The target is a bacterial putative toxin-antitoxin system toxin component of the PIN family, possibly a single domain of it.

Target sequence: MKIVLDSNIIIAAFSTRGMCSAVFELSVEKYEVLISTQILGEVTKNLEKKFKMPDRNIRQIVDYLKEFCILSEYTRIPESVSRDKDDDGIISLAYHNAAKFIVTGDKDLLMIKKYKAVQIVTPREFWETAKKDKSL

Starting nanobody, numbered sequentially along the chain: EVQLVESGGGLVQAGGSLRLSCAASGFVVFLEEMTWYRQAPGKEREWVAAIQFGSDPQYADSVKGRFTISRDNSKNTVYLQMNSLKPEDTAVYYCNVDKPGPDGSSVDYWGQGTQVTVSS

Modelled complex:
């Protein structure tokens, strides 16, 4: 199963301990995590500027993401479904590559709920769904 | 399901070397602090070494310069390379992770341990 983790989920996974780190771990072990150059750029920028993370640590994160996630291309969707053009890019990545879920905390994305077969969910909703999949 | 499986222990003469492995499943070793502990008969469990993303590896004073902790992300495995072994290093060696659950609570997970015996 293919999924997209929003940049903020990845940033939170490496900058805090909690739900996003658990979701990231589950995702890379159990699913195919799709990323784009846009997502990598946002992760790098925010870790450097907001979290003041040392460059060597950011490089280790980027190297890990490139090795254990799937760097994917996409064509932009024709509709403008979100107020933020970056949000349309994430939807386009997920739709073009037949991802089942976009995992995000972004309220603008979450208000959409669904774009065709792509479901847009919170980290907690995704965690609960994945825990019930295959019933432990 | 979190699992930790240690291997690589055995009998070795003083001055020799061993490499322990801790194969992990149910979580990602790169994201977590991974720790080696040891326990000799009749003694308390002793912290040995730790590896965590973003920090240099840490070692107990008794093993600095002789032991090296490392990880292989492709195998989701942590190693303890033990050189210049002494009889005092004789113990059961345990791998440990203390990871947060989704609610933020901390949970300790332990392997079953691997015996290291250093003969004089």
């Amino acid at each position: 199963m293919k999924i997209v983790l929003d940049s903020n989920i990845i940033i939170a996974a490496f900058s805090t301990r909690g739900m996003c780190s658990a979701v990231f771990e589950l995702s890379v072990e159990k699913y195919e995590v799709l990323i784009s150059t846009q997502i990598l750029g946002e992760v790098t920028k925010n870790l450097e500027k907001k979290f003041k993370m040392p460059d060597r640590n950011i490089r280790q994160i980027v190297d890990y993401l490139k090795e254990f996630c799937i760097l994917s291309e996409y064509t932009r969707i024709p509709e403008s479904v979100s107020r933020d053009k970056d949000d349309d890019g994430i939807i386009s990545l997920a739709y073009h590559n037949a991802a089942k879920f976009i995992v995000t905390g972004d309220k603008d994305l979450l208000m959409i709920k669904k774009y065709k077969a792509v479901q847009i969910v919170t980290p907690r909703e995704f965690w609960e769904t994945a825990k019930k999949d295959k019933s432990l | 399901e979190v699992q930790l499986v240690e291997s690589g222990g055995g009998l070795v003469q003083a001055g020799g070397s061993l490499r322990l492995s801790c194969a992990a499943s149910g979580f990602v070793v790169f994201l977590e602090e991974m720790t080696w502990y040891r326990q000799a008969p009749g003694k308390e469990r002793e912290w040995v070494a730790a590896i965590q993303f973003g920090s240099d590896p840490q070692y107990a004073d008794s093993v600095k310069g002789r032991f090296t902790i490392s990880r292989d992300n492709s195998k989701n495995t942590v190693y303890l390379q033990m050189n210049s072994l002494k009889p005092e290093d004789t113990a059961v060696y345990y791998c440990n992770v203390d990871k947060p659950g989704p609610d933020g609570s901390s949970v300790d997970y332990w392997g079953q341990g691997t015996q290291v015996t250093v003969s004089s």

Every structure and effect on binding described here is a model's prediction, plausible at best and never measured.

The first mutant, P100→H/P102→D in CDR3 of the nanobody, is predicted to impair binding severely. In the parent, P100 rests against target R17, and P102 against target M19 and W127. The mutant cannot be placed reliably on the target; a carboxylate may suit that nonpolar patch poorly, but the two mutations cannot be separated.

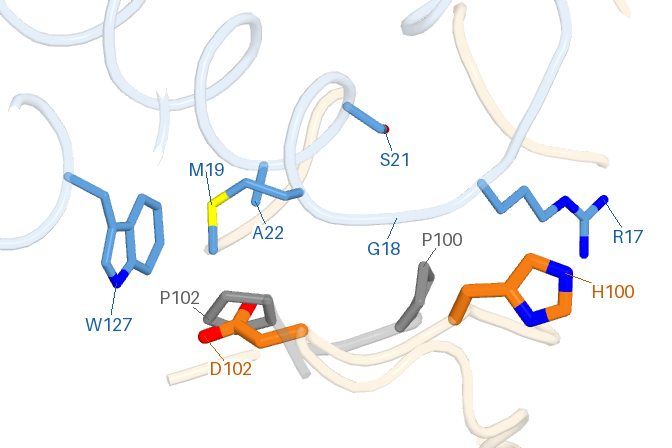
P100→H/P102→D near target R17, M19 and W127, with old side chains in gray, new ones in orange and target residues in blue. Each close-up shows one of several predicted models, with close polar atoms joined by dashes; a bond that most other predictions lack is treated as absent in the text.

With F30→W in CDR1, the modelled interface deteriorates sharply. The phenylalanine sits among target F14, Q60 and Y64, whereas the tryptophan yields no dependable complex, suggesting that the site lacks room for a larger ring.

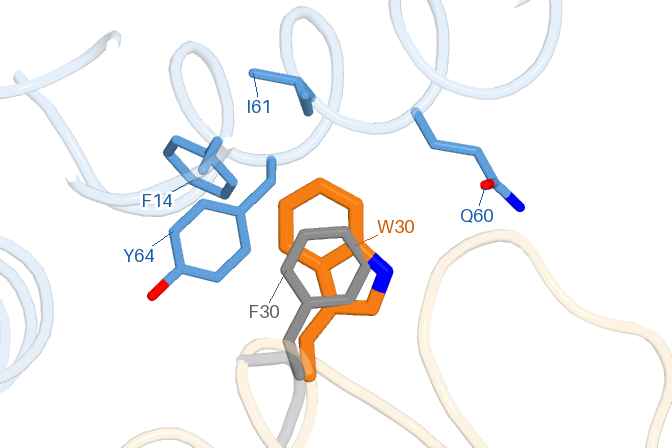
F30→W among target F14, Q60, I61 and Y64.

P102→V leaves predicted binding essentially unchanged. Valine covers target M19 and W127 as proline does, so a small nonpolar side chain seems sufficient. The parent keeps proline.

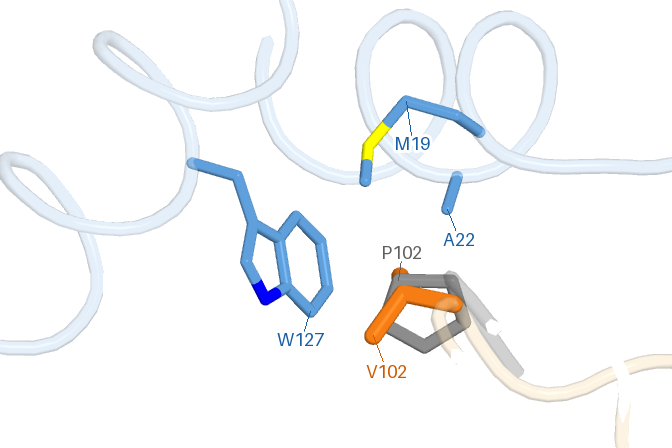
P102→V beside target M19, A22 and W127.

F27→L/P100→E comes out ahead in the prediction and becomes the parent. Either residue at CDR1 position 27 only grazes target E25 and E29, and E100 merely brushes target R17 and G18. The gains lie nearby: the backbone of binder V28 hydrogen-bonds to target E25, and P102 reaches target A22, while binder L31 exchanges target F24 for S21. The loops may settle better, though neither mutation can be credited alone.

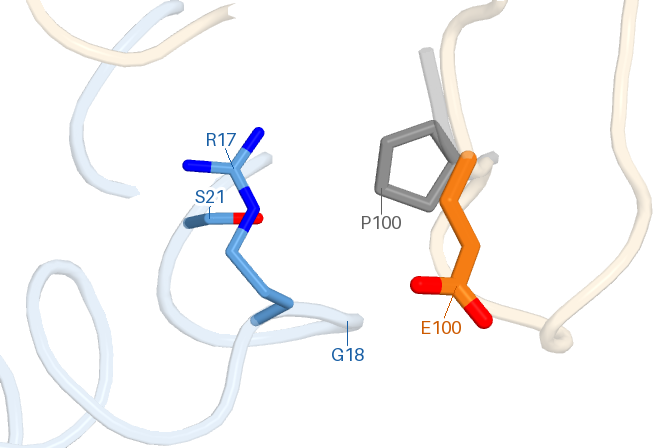
P100→E near target R17, G18 and S21.

Predicted binding is greatly reduced by L31→S/E32→Q in CDR1. The parent's L31 lies against target F14, S21 and E25, and its E32 forms a salt bridge with target R17. No credible pose remains, perhaps because nonpolar bulk and a charge pair are removed together.

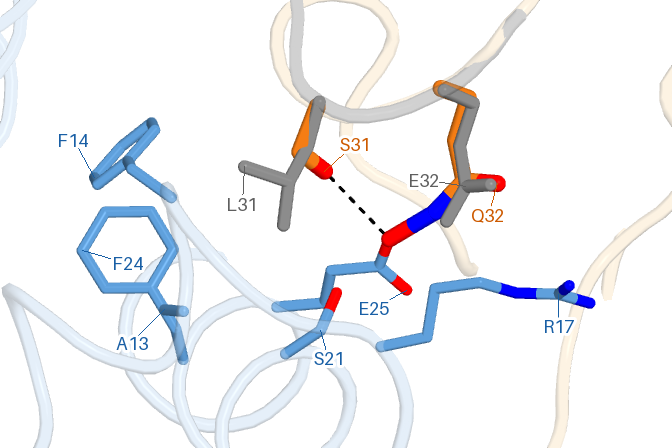
L31→S/E32→Q with target F14, R17, S21 and E25.

L27→Q/L31→Y/F53→L/E100→R also falls far behind in the prediction, with no trustworthy pose. Tyrosine may crowd the site of L31, and arginine brings a like charge toward target R17. In CDR2, leucine replaces a ring that contacts target M53, N57, Q60 and I61. Any of the mutations could contribute.

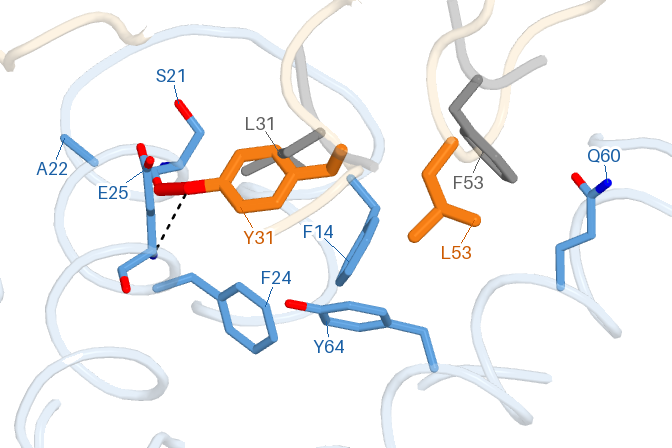
L31→Y/F53→L with target F14, F24, E25, Q60 and Y64.

G54→I in CDR2 is predicted to improve binding and is carried forward. Glycine scarcely meets target N57, whereas the isoleucine backbone hydrogen-bonds to it. Binder F53 shifts from target Q60 to F14, and framework R71 gains a hydrogen bond to target Q60. The benefit probably comes from repositioning the loop.

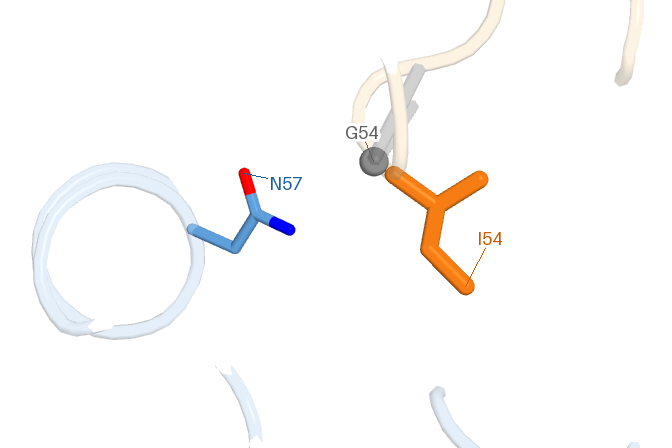
G54→I beside target N57.

E100→G makes no appreciable difference to the modelled interface, and the parent retains glutamate. Both residues make only glancing contact with target R17, so little is given up. Backbone hydrogen bonds appear from binder L27 to target E29 and from P102 to target M19, without net benefit.

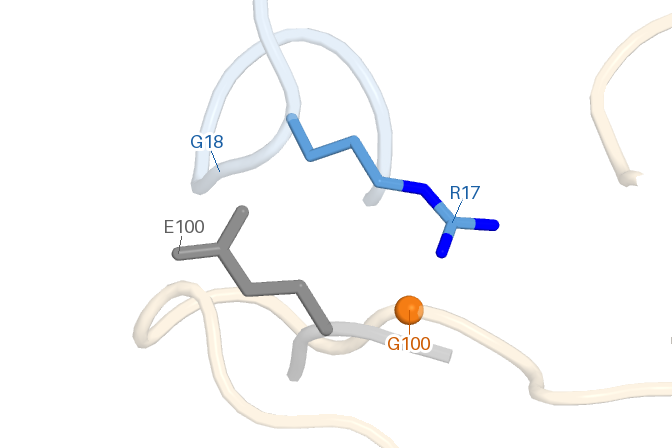
E100→G near target R17 and G18.

E32→N is predicted to impair binding substantially. Glutamate pairs with target R17 but also lies close to the like charge of target E25. Asparagine hydrogen-bonds to E25 and gives up the salt bridge, apparently a poor exchange in this parent.

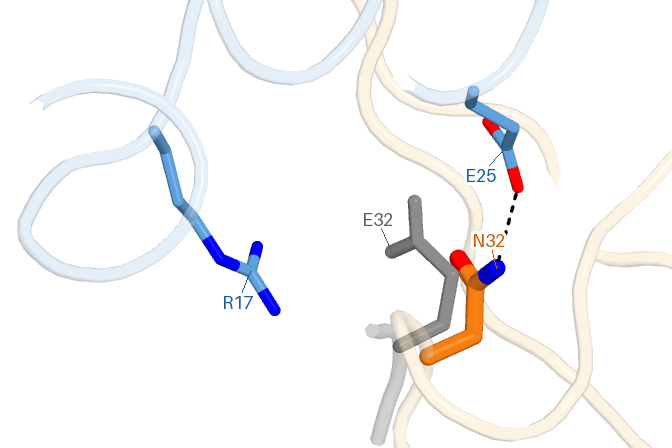
E32→N with target R17 and E25.

With L31→M/E32→N, the modelled interface improves, and both mutations are kept. N32 again trades the salt bridge for a hydrogen bond to target E25. M31 retains contact with target F14 and E25 and reaches F24 in place of S21, while binder F53 gains target R17. Only methionine distinguishes this mutant from the previous one, so it accounts for the recovery, perhaps because its flexible chain fits better alongside N32. Contact with F24 cannot be the whole explanation, since leucine also makes it in the E32→N mutant.

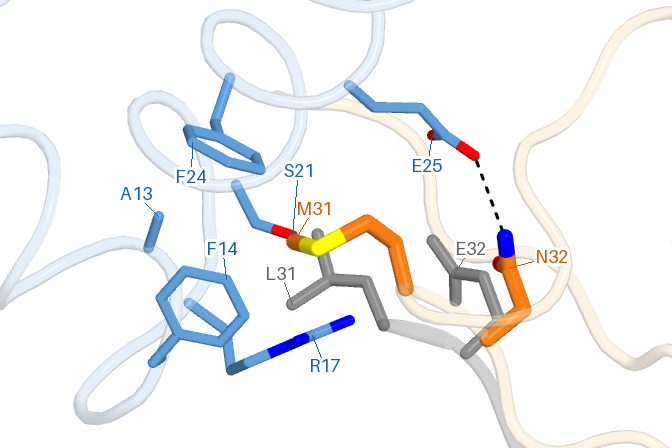
L31→M/E32→N with target F14, R17, F24 and E25.

V28→T in CDR1 reduces predicted binding. Threonine preserves both the backbone hydrogen bond and the packing with target E25, but binder L27 loses its bond to target E29 and F53 leaves target R17. Replacing a methyl with a hydroxyl may unsettle the fit.

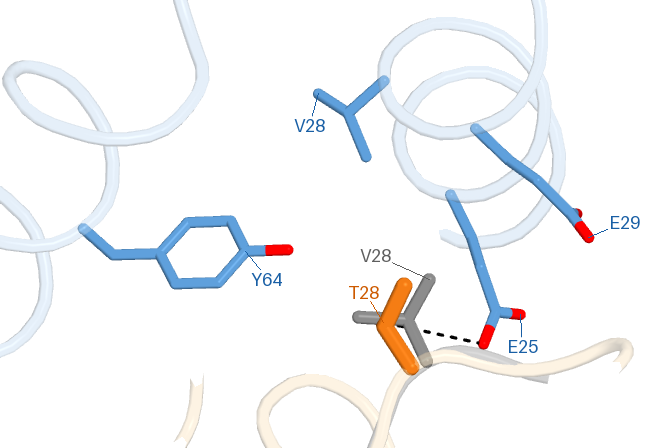
Binder V28→T facing target E25, V28, E29 and Y64.

The reversion I54→G comes out behind in the prediction. The backbone hydrogen bond to target N57 disappears, as do those from binder R71 to target Q60 and from the M31 backbone to target R17. A new salt bridge between binder E100 and R17 does not compensate, suggesting that isoleucine helps position CDR2 in this parent.

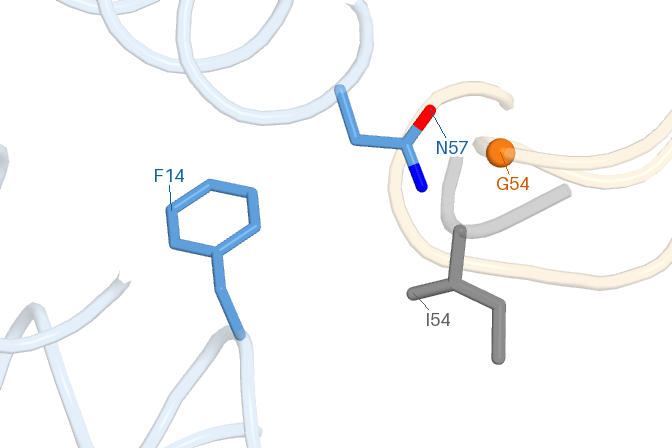
I54→G near target F14 and N57.

The modelled interface deteriorates badly with L27→F/V28→I/F30→W/D56→Y, and no reliable pose emerges. The tryptophan, already disruptive alone, is a likely contributor. Tyrosine also removes the charge with which D56, in CDR2, pairs with target R56.

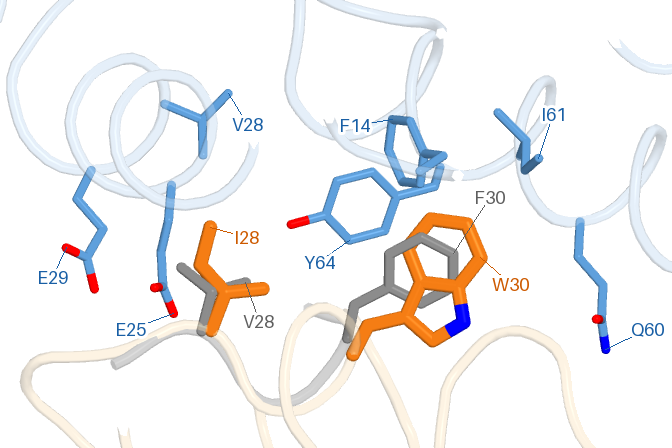
Binder V28→I/F30→W with target F14, E25, Q60, I61 and Y64.

L27→F/F53→V/I54→G/S105→G improves predicted binding and becomes the parent. V53 keeps the nonpolar contacts with target F14 and I61 but releases R17, which now forms a salt bridge with binder E100. G54 maintains the backbone bond to target N57, and binder M31 gains target A13. F27 loses the backbone bond to target E29, and CDR3 position 105 makes no lasting contact before or after. Glycine at 54 may be better tolerated beside the smaller valine, although no mutation is isolated here.

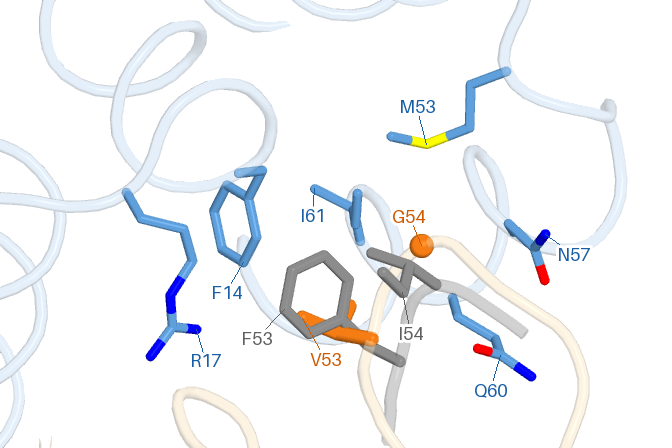
F53→V/I54→G with target F14, R17, N57 and I61.

On this parent, V28→T is again predicted to impair binding. Threonine keeps the interactions with target E25 and adds packing against Y64, so the contacts do not explain the decline. Its recurrence suggests a preference for valine's nonpolar surface.

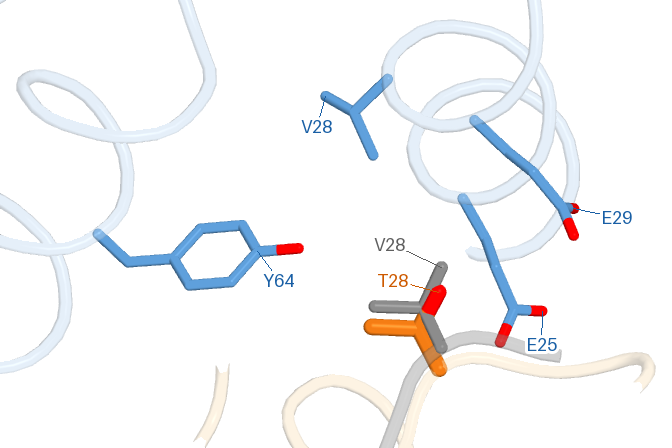
Binder V28→T with target E25, E29 and Y64.

E100→G now comes out ahead in the prediction and is retained. The glutamate's salt bridge with target R17 is lost, as is the bond from binder G54 to target N57. However, binder D98 takes over the charge pairing and S106 hydrogen-bonds to the same arginine. Glycine may let CDR3 present these partners, a rearrangement not seen with the earlier parent.

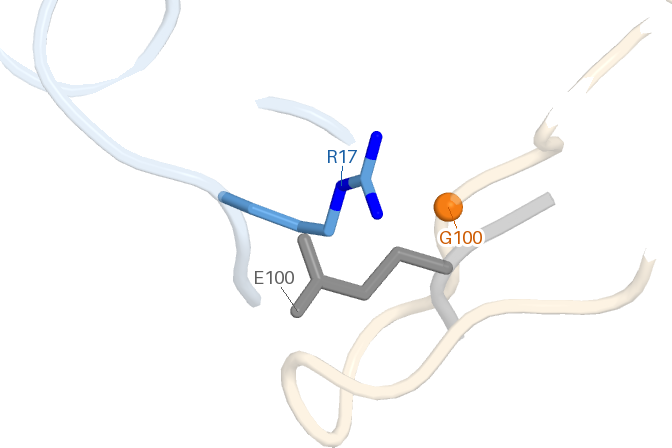
E100→G beside target R17.

V28→H/P102→Q strongly reduces predicted binding. Histidine hydrogen-bonds to target Y64 and reaches F68, but no longer packs against E25. Glutamine hydrogen-bonds to target W127 while losing proline's contact with A22 and its backbone bond to M19, and binder S106 releases target R17. The new polar contacts seem not to repay the lost fit, though the cost cannot be divided between the mutations.

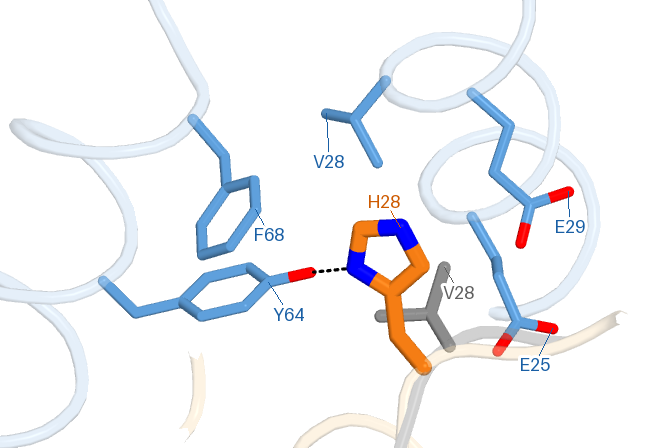
Binder V28→H with target E25, E29, Y64 and F68.

The best design overall, far ahead of the start in the prediction and with a confidently modelled interface, carries L31→M/E32→N/F53→V/P100→G/S105→G: EVQLVESGGGLVQAGGSLRLSCAASGFVVFMNEMTWYRQAPGKEREWVAAIQVGSDPQYADSVKGRFTISRDNSKNTVYLQMNSLKPEDTAVYYCNVDKGGPDGGSVDYWGQGTQVTVSS

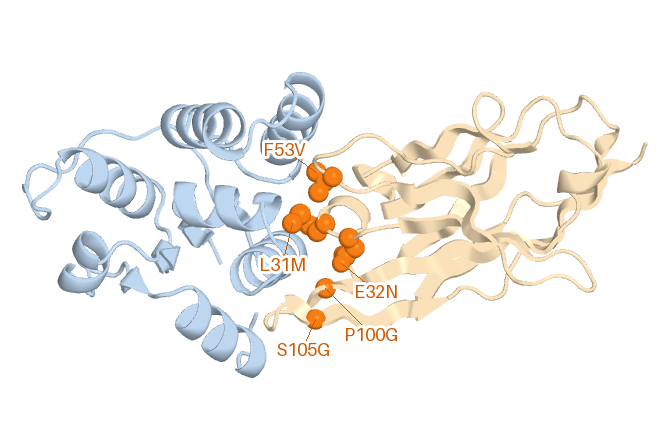
The final complex, with the target in pale blue, the binder in pale orange and side chains that differ from the start as orange spheres.

The predictions favor a nonpolar core of well-matched size. Binder F30 packs against target F14, Q60, I61 and Y64, M31 against A13, F14, S21, F24 and E25, and V53 against F14 and I61. Binder position 28 does best as valine, with its backbone bonded to target E25. Position 102 suits proline, or valine in the one parent tested, over target M19 and W127, and framework N73 rests on target Y64 and F68.

Around this core, the favored design pairs binder D56 with target R56, and D98 and S106 with target R17, with glycine at 100. Neutral N32 meets target E25, but is favored only together with M31. The predictions argue against tryptophan at 30 and threonine at 28 and, less certainly because they appear only in combinations, against serine or tyrosine at 31, histidine at 28, polar residues at 102 and histidine or arginine at 100.